# Shaping a minibinder for a PRD domain-containing protein

Our target comes from a PRD domain-containing protein of Loigolactobacillus rennini: MTNDDIMASPDIKKMIADAKYPSRTKQVFNFTLIEMKKKQLRPTHTQLLVLANHLSEMVTRSNEHQQLTAVDPKLFDQVSRSAMEIAEKVTNKIGDLAESEKYVLSIHFEAAKQKA

Our starting design is a minibinder of 93 residues: DYKFLRALLAKVTELEALENEKNRSEGREPIDGDFLDFGLEIMVEYKKLSEKQRKKFKKIAEKFLSKEITIENVDEHVKFFKDLEKKYKEIVQ

Folding the sequences together gives this model.
């Protein structure tokens, strides 16, 4: 399944269209798909929908200058380097986010690795 | 404990996304991180709990963590999450 096929999925298109910031959410989601493909992640459709919803919430927090609650980084020590690298790139792409955002986001990529 | 907390957080984000899929299909506004916010509150407070409190919470959370969330059962899982929230508050009080 290509990234274009994922972006064309009716439920993902509707989620993006109904997001508070649809244009930026679409841009961020597409960037994230590219980064996941570079690491050979193969997320399920449900994982992609969950990810898209979370990214839309991150974009909203960035645009509205909201800060996600801080977390202890040690909770995420067992997350793989590849999952954390994607999370860092995506969080930096969005910008103006609390540091906790990369840690929470990394769970999505780690789950995609384990599903093979 | 870290594995448990990460699993809880993952389940909360899954629940929020599927509840929002249902909200969209039924013409309701999506929630914007409400379930995530509570999940993070648990993670922050969890390390302040006694071992007895942690064990009690893990037991109560087991039902929430063990079942797969689908569009068909998401309302039931929201009820499990709300019950978990209530019982968590009772444990920390």
């Amino acid at each position: 399944m290509t990234n274009d096929d994922i972006m064309a999925s009716p439920d993902i298109k509707k989620m993006i269209a109904d997001a508070k910031y649809p244009s930026r959410t679409k841009q961020v989601f597409n960037f994230t798909l590219i980064e996941m493909k570079k690491k050979q992640l193969r997320p399920t459709h449900t994982q992609l929908l969950v990810l898209a919803n979370h990214l839309s919430e991150m974009v909203t927090r960035s645009n509205e200058h909201q800060q996600l609650t801080a977390v202890d980084p040690k909770l995420f020590d067992q997350v793989s380097r590849s999952a954390m690298e994607i999370a860092e790139k995506v969080t930096n792409k969005i910008g103006d986010l609390a540091e906790s955002e990369k840690y929470v986001l990394s769970i999505h990529f780690e789950a995609a690795k384990q599903k093979a | 404990d870290y594995k448990f907390l990460r699993a809880l957080l993952a389940k909360v984000t899954e629940l929020e996304a599927l509840e929002n899929e249902k909200n969209r299909s039924e013409g309701r506004e999506p929630i914007d991180g409400d379930f995530l916010d509570f999940g993070l509150e648990i993670m922050v407070e969890y390390k302040k709990l006694s071992e007895k409190q942690r064990k009690k919470f893990k037991k109560i959370a087991e039902k929430f963590l063990s079942k797969e969330i689908t569009i068909e059962n998401v309302d039931e899982h929201v009820k499990f999450f709300k019950d978990l929230e209530k019982k968590y508050k009772e444990i920390v009080q």

The site spans target helices and neighbouring loop residues. The binder's first helix runs from the target's Leu75, Phe76, Val104 and Ile107, past Val50 and Asn53, to Met15 and Asp18. A binder loop then passes the target's Glu57, and the second helix lies along the target's Leu68 to Phe76.

Every structure and outcome here is a computed prediction, with nothing measured at the bench. Each round makes replacements in the best binder so far, which we call the incumbent.

## Round 1

Arg24→Ile leaves us with a stronger predicted binder. Arg24, on the first helix, rests against the target's Met15 and Asp18. Isoleucine keeps both and adds the target's Lys14. A compact, uncharged side chain plausibly suits methionine and the hydrocarbon stem of lysine better. Elsewhere, binder Thr13 meets target His108, while binder Leu9 leaves target Phe76. We carry Ile24 forward.

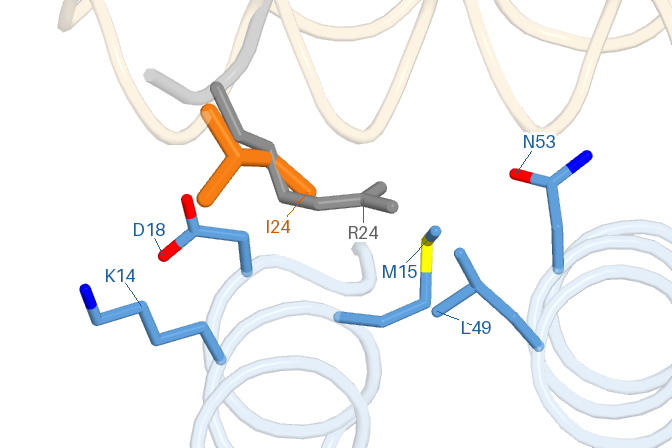
Arg24→Ile, with the old side chain gray, the new one orange, and target residues including Lys14, Met15 and Asp18 blue. The close-ups each come from a single predicted structure, whose polar contacts are dashed; the text follows the consensus of the predictions, so the two can differ.

## Round 2

Here Leu5→Val, Thr13→Trp and Leu18→Val sharply lower predicted binding. Binder Leu5 and Leu18 only graze the target's Leu75 and Leu49, respectively, while Thr13 sits against target His108. The variant has no reliable placement. Tryptophan may be too bulky here, but we cannot separate its effect from that of the valines.

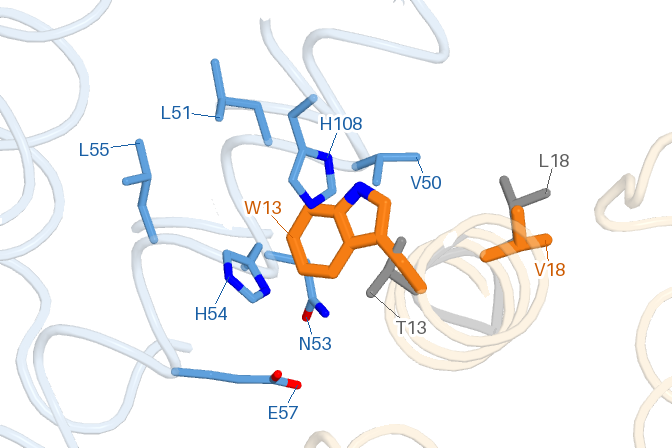
Thr13→Trp and Leu18→Val, laid onto the incumbent's pose near target Val50, His54 and His108.

## Round 3

The variant with Leu9→Asn, Leu18→Tyr and Glu21→Gln shows far poorer predicted binding. In the incumbent, Leu9 nestles against the target's Val104 and Ile107, and the other two lie by target Leu49. The new arrangement is uncertain. A polar amide facing that hydrophobic pair is one possible cause.

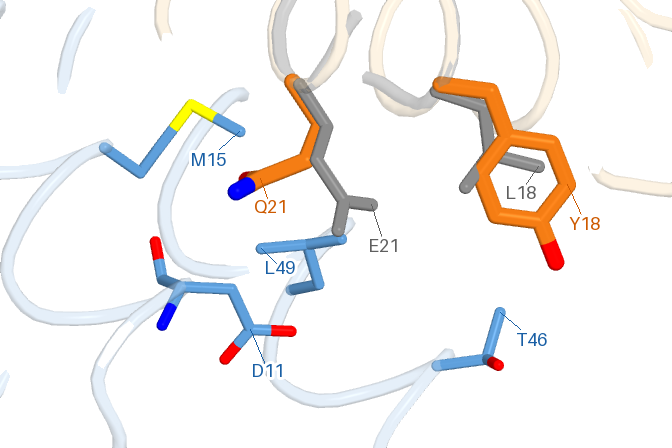
Glu21→Gln and Leu18→Tyr, laid onto the incumbent's pose beside target Asp11, Met15, Thr46 and Leu49.

## Round 4

With Arg6→Leu in place, the binder is predicted to fall far short of the incumbent. Consider what this first-helix arginine does: it hydrogen-bonds to the target's Gln78 and Leu75 backbone, and lies against Phe76 and Ile107. Leucine's side chain cannot form such bonds, and it finds no lasting contact. Binder Tyr2, Thr13 and Glu14 also lose the target's Lys74, His108 and Val50, respectively, suggesting that arginine helps seat the whole helix.

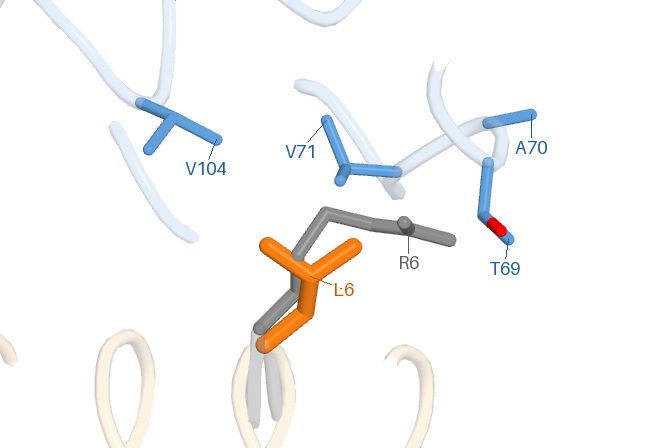
Arg6→Leu, with the old binder laid onto the new pose near target Thr69, Ala70, Val71 and Val104.

## Round 5

Carrying Arg6→Asn, Leu36→Phe and Lys47→Arg, the binder forms a much weaker modelled interaction than the incumbent does. On the second helix, the original Leu36 touches target Leu68, and Lys47 forms a salt bridge with target Asp72. No trustworthy arrangement emerges for the variant. Asparagine may be too short to reach the partners of Arg6, though the other replacements could contribute.

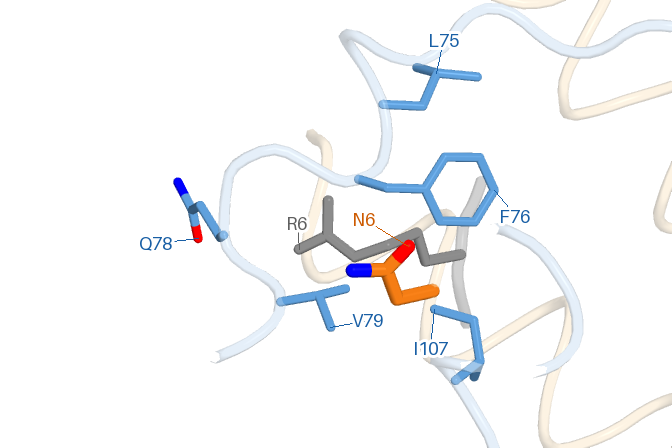
Arg6→Asn, with target Leu75, Phe76, Gln78 and Ile107.

## Round 6

Should Ala10→Asn be adopted, the target is expected to be held far more weakly. Ala10, on the first helix, merely brushes target Ile107, yet this replacement alone leaves the complex without a dependable pose. Perhaps the helix lies too close to that hydrophobic surface to admit a larger, polar group. A light contact does not mean a position is free to change.

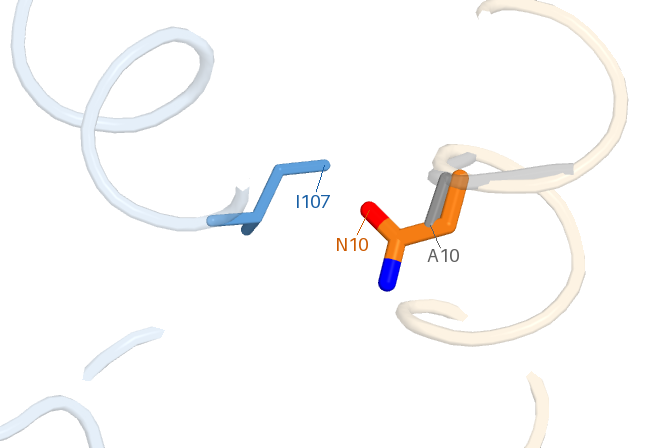
Ala10→Asn, laid onto the incumbent's pose next to target Ile107.

## Round 7

Glu21→Phe leaves the design a weaker binder in the prediction. Glu21, on the first helix, leans on target Leu49 and sits near target Asp11, another negative charge. Phenylalanine removes that pairing and contacts the target's Asp11, Met15 and Leu49, while binder Leu9 regains target Phe76. That sounds favorable, so the contacts do not explain the decline.

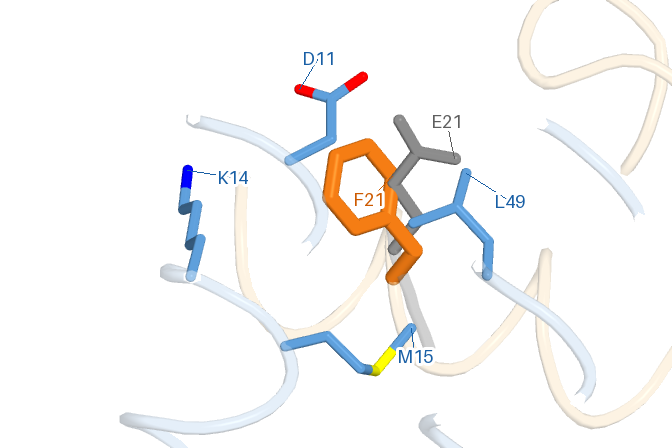
Glu21→Phe, among target Asp11, Lys14, Met15 and Leu49.

## Round 8

Here Tyr2→Glu, Leu9→Met and Glu21→Ala greatly reduce computed binding. The incumbent's Tyr2 covers target Lys74 and Leu75, Leu9 meets target Val104 and Ile107, and Glu21 meets target Leu49. The variant cannot be placed with confidence. Altering packing at both ends of the helix may be too disruptive, but no single replacement can be blamed.

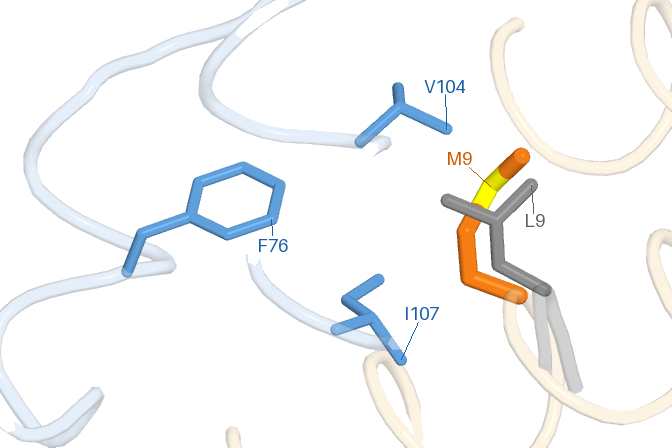
Leu9→Met, with target Phe76, Val104 and Ile107.

## Round 9

The variant with Asp1→Ser, Tyr2→His and Lys3→Arg shows better predicted binding. Where tyrosine simply rests on the target's Lys74 and Leu75, histidine keeps the Leu75 contact and hydrogen-bonds to the Lys74 backbone. Binder Arg3 just reaches target Gln78, where lysine has no steady partner, and position 1 stays unengaged.

The new hydrogen bond is an appealing explanation, since histidine offers both a ring for packing and a nitrogen for bonding, but it is never tested alone. All three replacements join Ile24 in the new incumbent.

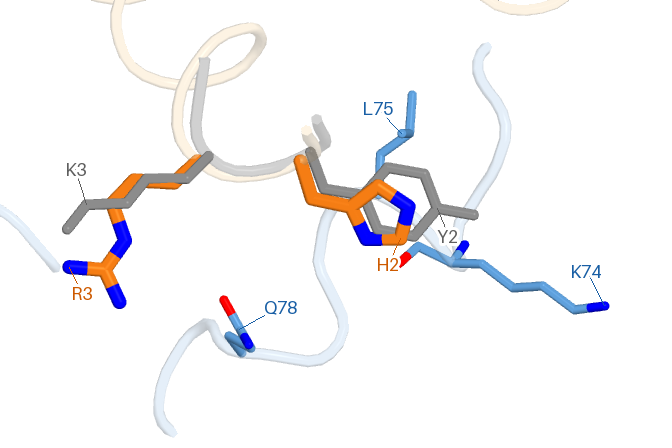
Tyr2→His and Lys3→Arg, beside target Lys74, Leu75 and Gln78.

## Round 10

With Leu9→Lys, Ile24→Thr and Val44→Ala in place, the modelled binder underperforms the incumbent by a wide margin. Its pose is unresolved, so we reason from the old contacts. Lysine would bring a charge to the target's Val104 and Ile107, and threonine would offer target Met15 less hydrophobic surface. Val44, on the second helix, only skims target Thr69 and Ala70.

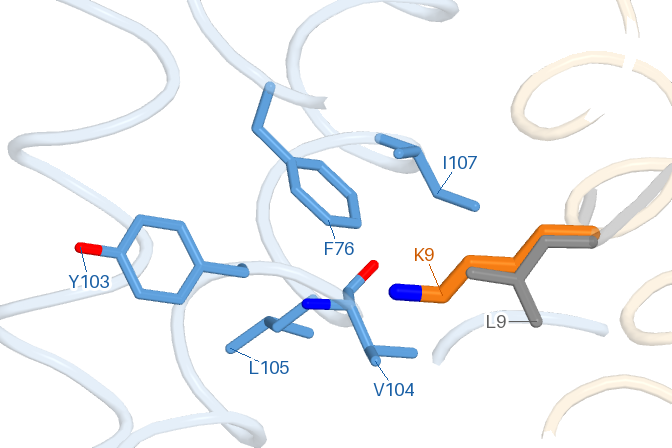
Leu9→Lys, laid onto the incumbent's pose near target Phe76, Val104 and Ile107.

## Round 11

Carrying Asp32→Gly, the binder makes a far weaker predicted interaction than the incumbent. This loop aspartate sits near the like-charged target Glu57, so removing it might seem helpful. Instead, glycine makes no stable contact and the binder shifts. Its His2 loses the hydrogen bond to target Lys74, and its Asn20 and Glu21 come away from target Met15 and Leu49. Glycine's flexibility may unsettle a loop that helps position the helices.

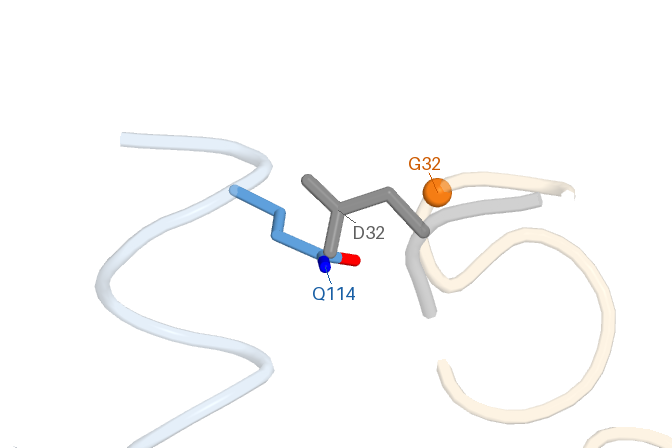
Asp32→Gly, with the old binder laid onto the new pose near target Gln114.

## Round 12

Should we adopt Thr13→Leu, Glu14→Thr and Asp32→Gly, the prediction is a weaker hold on the target. Binder Leu13 keeps the target's His108 and adds His54 and Val104, while Thr14 retains target Val50. However, binder Arg6 leaves target Ile107, and the binder's Gly33 backbone loses its hydrogen bond to target Glu57.

The setback is smaller than with Asp32→Gly alone, so the helix replacements may partly compensate, perhaps through leucine's broader packing. The incumbent stays.

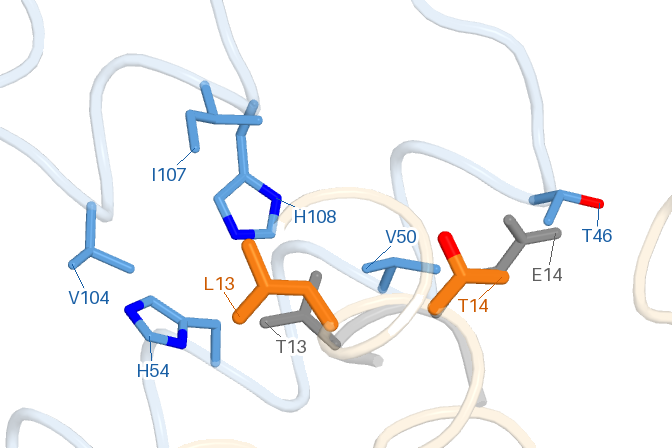
Thr13→Leu and Glu14→Thr, with target Val50, His54, Val104 and His108.

## Round 13

Arg6→Leu, now made in the incumbent that carries His2, leaves a much weaker predicted binder. This time leucine touches target Phe76, but the hydrogen bonds to target Leu75 and Gln78 are gone. Binder His2 also loses its bond to target Lys74, and binder Thr13 and Asn20 lose packing. Hydrophobic contact appears to cover only part of arginine's job.

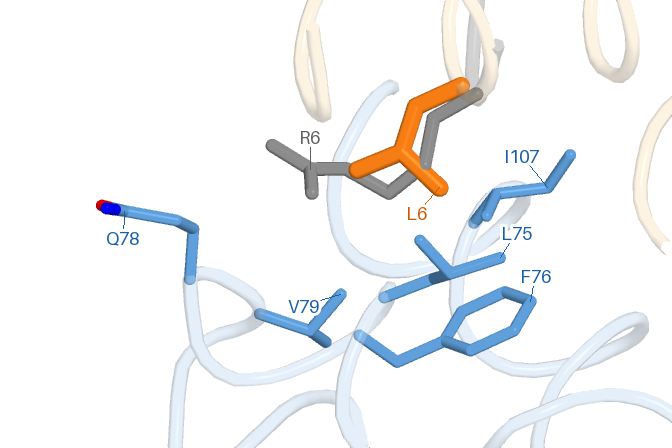
Arg6→Leu, beside target Leu75, Phe76, Gln78 and Ile107.

## Round 14

Here Ala10→Asn, Asp32→Gly and Tyr88→Phe lower modelled binding steeply. No convincing pose remains. The first two replacements, by the target's Ile107 and Glu57, have each done badly alone. Tyr88, on the binder's fourth helix, has no regular target partner, and removing its hydroxyl brings no rescue.

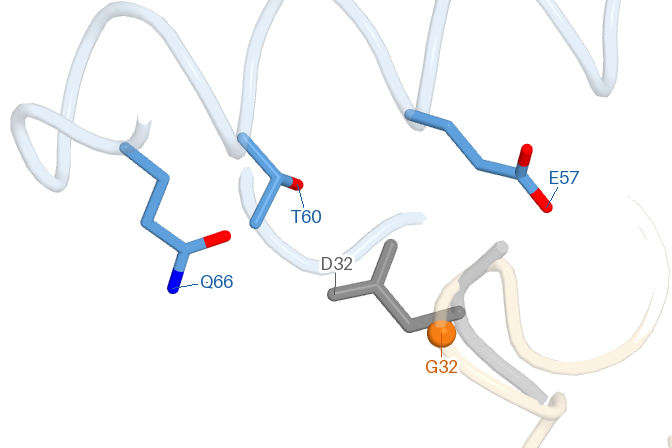
Asp32→Gly, laid onto the incumbent's pose near target Glu57, Thr60 and Gln66.

## Round 15

The variant with Arg6→Leu, Asp32→Gly and Gly33→Ser shows much poorer computed binding. Binder Leu6 reaches both Phe76 and Ile107 on the target, yet lacks arginine's hydrogen bonds. In the binder's loop, Gly32 grazes target Glu57, and Ser33 bonds to target Arg61 in place of the backbone bond to Glu57. That exchange apparently cannot offset two replacements that are costly on their own.

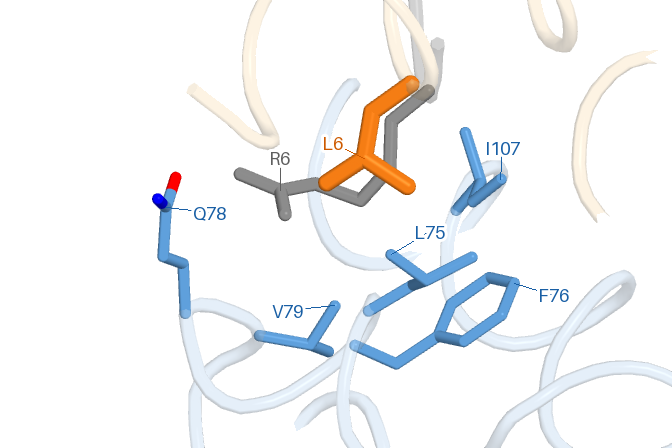
Arg6→Leu, with target Leu75, Phe76, Gln78, Val79 and Ile107.

## Round 16

With Arg6→Leu, Gly33→Ser and Lys79→Asp in place, the binder is predicted to trail the incumbent badly. Its Leu6 again lies against target Phe76 and Ile107 without hydrogen bonding. Its Ser33 gives up the bond to target Glu57 and finds no substitute, while position 79, on the fourth helix, has no steady contact either way. The missing polar contacts are a likely cause.

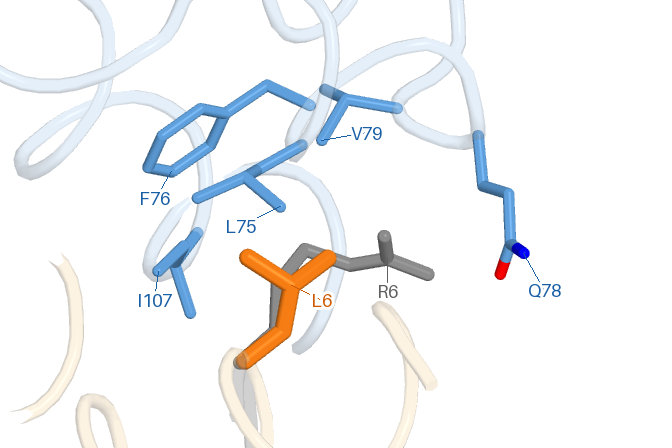
Arg6→Leu, near target Phe76, Gln78 and Ile107.

## Round 17

Carrying Glu14→Tyr, Ala17→Thr and Gly33→Ala, the binder has a far weaker computed interaction than the incumbent. The original Glu14 and Ala17 both meet target Val50, Ala17 also meets target Asn53, and Gly33 bonds to target Glu57. Every replacement adds bulk, so crowding is plausible, but there is no reliable pose to confirm it.

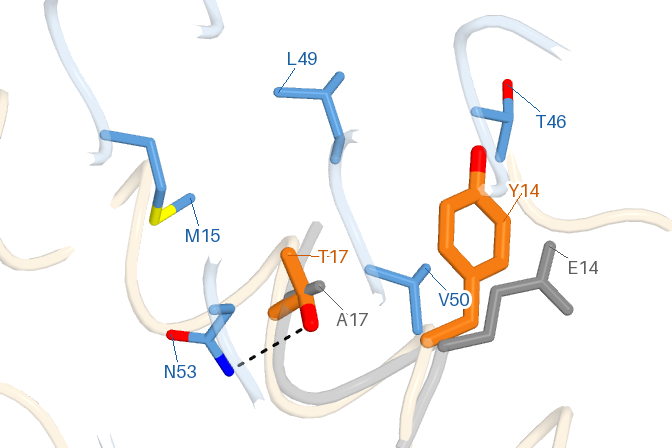
Ala17→Thr and Glu14→Tyr, with target Thr46, Leu49, Val50 and Asn53.

## Round 18

Should Arg3→Gln, Ile24→Glu and Asp32→Tyr be adopted, the expected grip on the target is much looser. The variant's placement is doubtful. Glutamate would put a negative charge by target Asp18, and tyrosine a large ring by target Glu57, while Arg3 has only slight contact with target Gln78 to lose. We cannot tell which matters most.

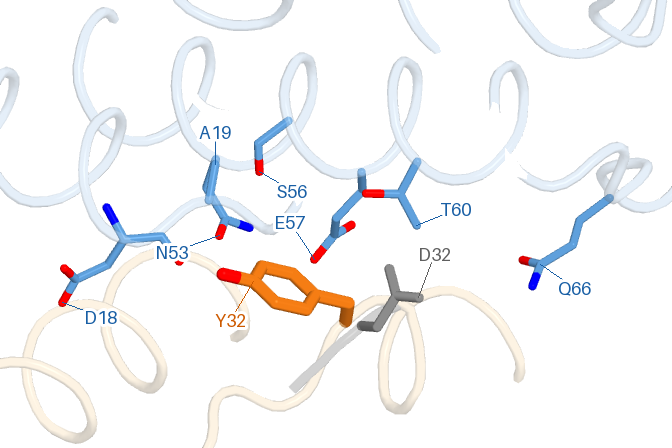
Asp32→Tyr, laid onto the incumbent's pose near target Asn53, Ser56, Glu57 and Thr60.

## Round 19

Leu9→Val, Glu14→Val and Glu16→Leu leave a far weaker binder in the prediction. The valines shorten first-helix side chains that reach the target's Val104, Ile107 and Val50, while leucine removes a like charge near target Glu57. Lost packing may outweigh any electrostatic relief, although the new contacts are too uncertain to read.

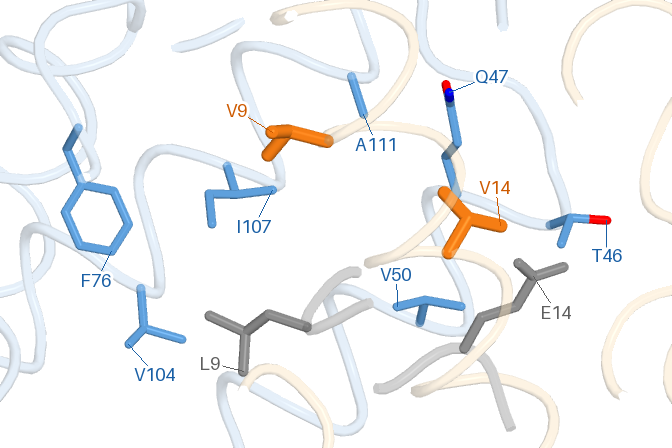
Glu14→Val and Leu9→Val, with target Val50, Phe76, Val104 and Ile107.

## What the target wants

The best design is the incumbent from round 9, carrying Asp1→Ser, Tyr2→His, Lys3→Arg and Arg24→Ile. Its interface is confidently modelled, and it is predicted to bind far better than the start.

Here is its sequence: SHRFLRALLAKVTELEALENEKNISEGREPIDGDFLDFGLEIMVEYKKLSEKQRKKFKKIAEKFLSKEITIENVDEHVKFFKDLEKKYKEIVQ

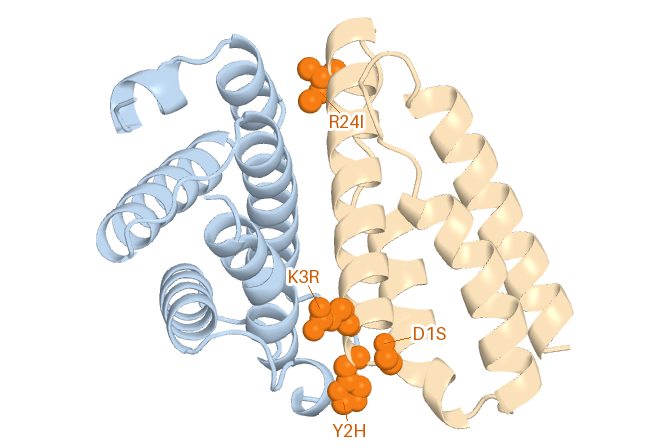
The final complex, with the target pale blue, the binder pale orange, and side chains that differ from the start as orange spheres.

The predictions favor an interface carried mainly by the binder's first helix. The clearest preference is for arginine at position 6, which combines packing on target Phe76 and Ile107 with hydrogen bonds to Gln78 and the Leu75 backbone. At position 24, they favor hydrophobic isoleucine over arginine against the target's Lys14, Met15 and Asp18. Binder His2, bonding to the target's Lys74 backbone, is favored as part of a set with Ser1 and Arg3.

Between those ends, the favored design keeps hydrophobic Leu9 against target Val104 and Ile107, small alanines at 10 and 17, and Asn20 bonded to target Asn53. The evidence at 9 and 17 comes only from combined replacements. Binder Asn20 goes untested, as do Leu40 and Met43, which supply the second helix's packing. In the binder's loop, the predictions favor keeping Asp32 and, less certainly, Gly33 with its backbone bond to target Glu57.

They argue against leucine at binder position 6, asparagine at 10, phenylalanine at 21 and glycine at 32. Those last two replacements each remove an apparent charge repulsion and still lower predicted binding, so on this target a nearby like charge is not reason enough to replace a residue.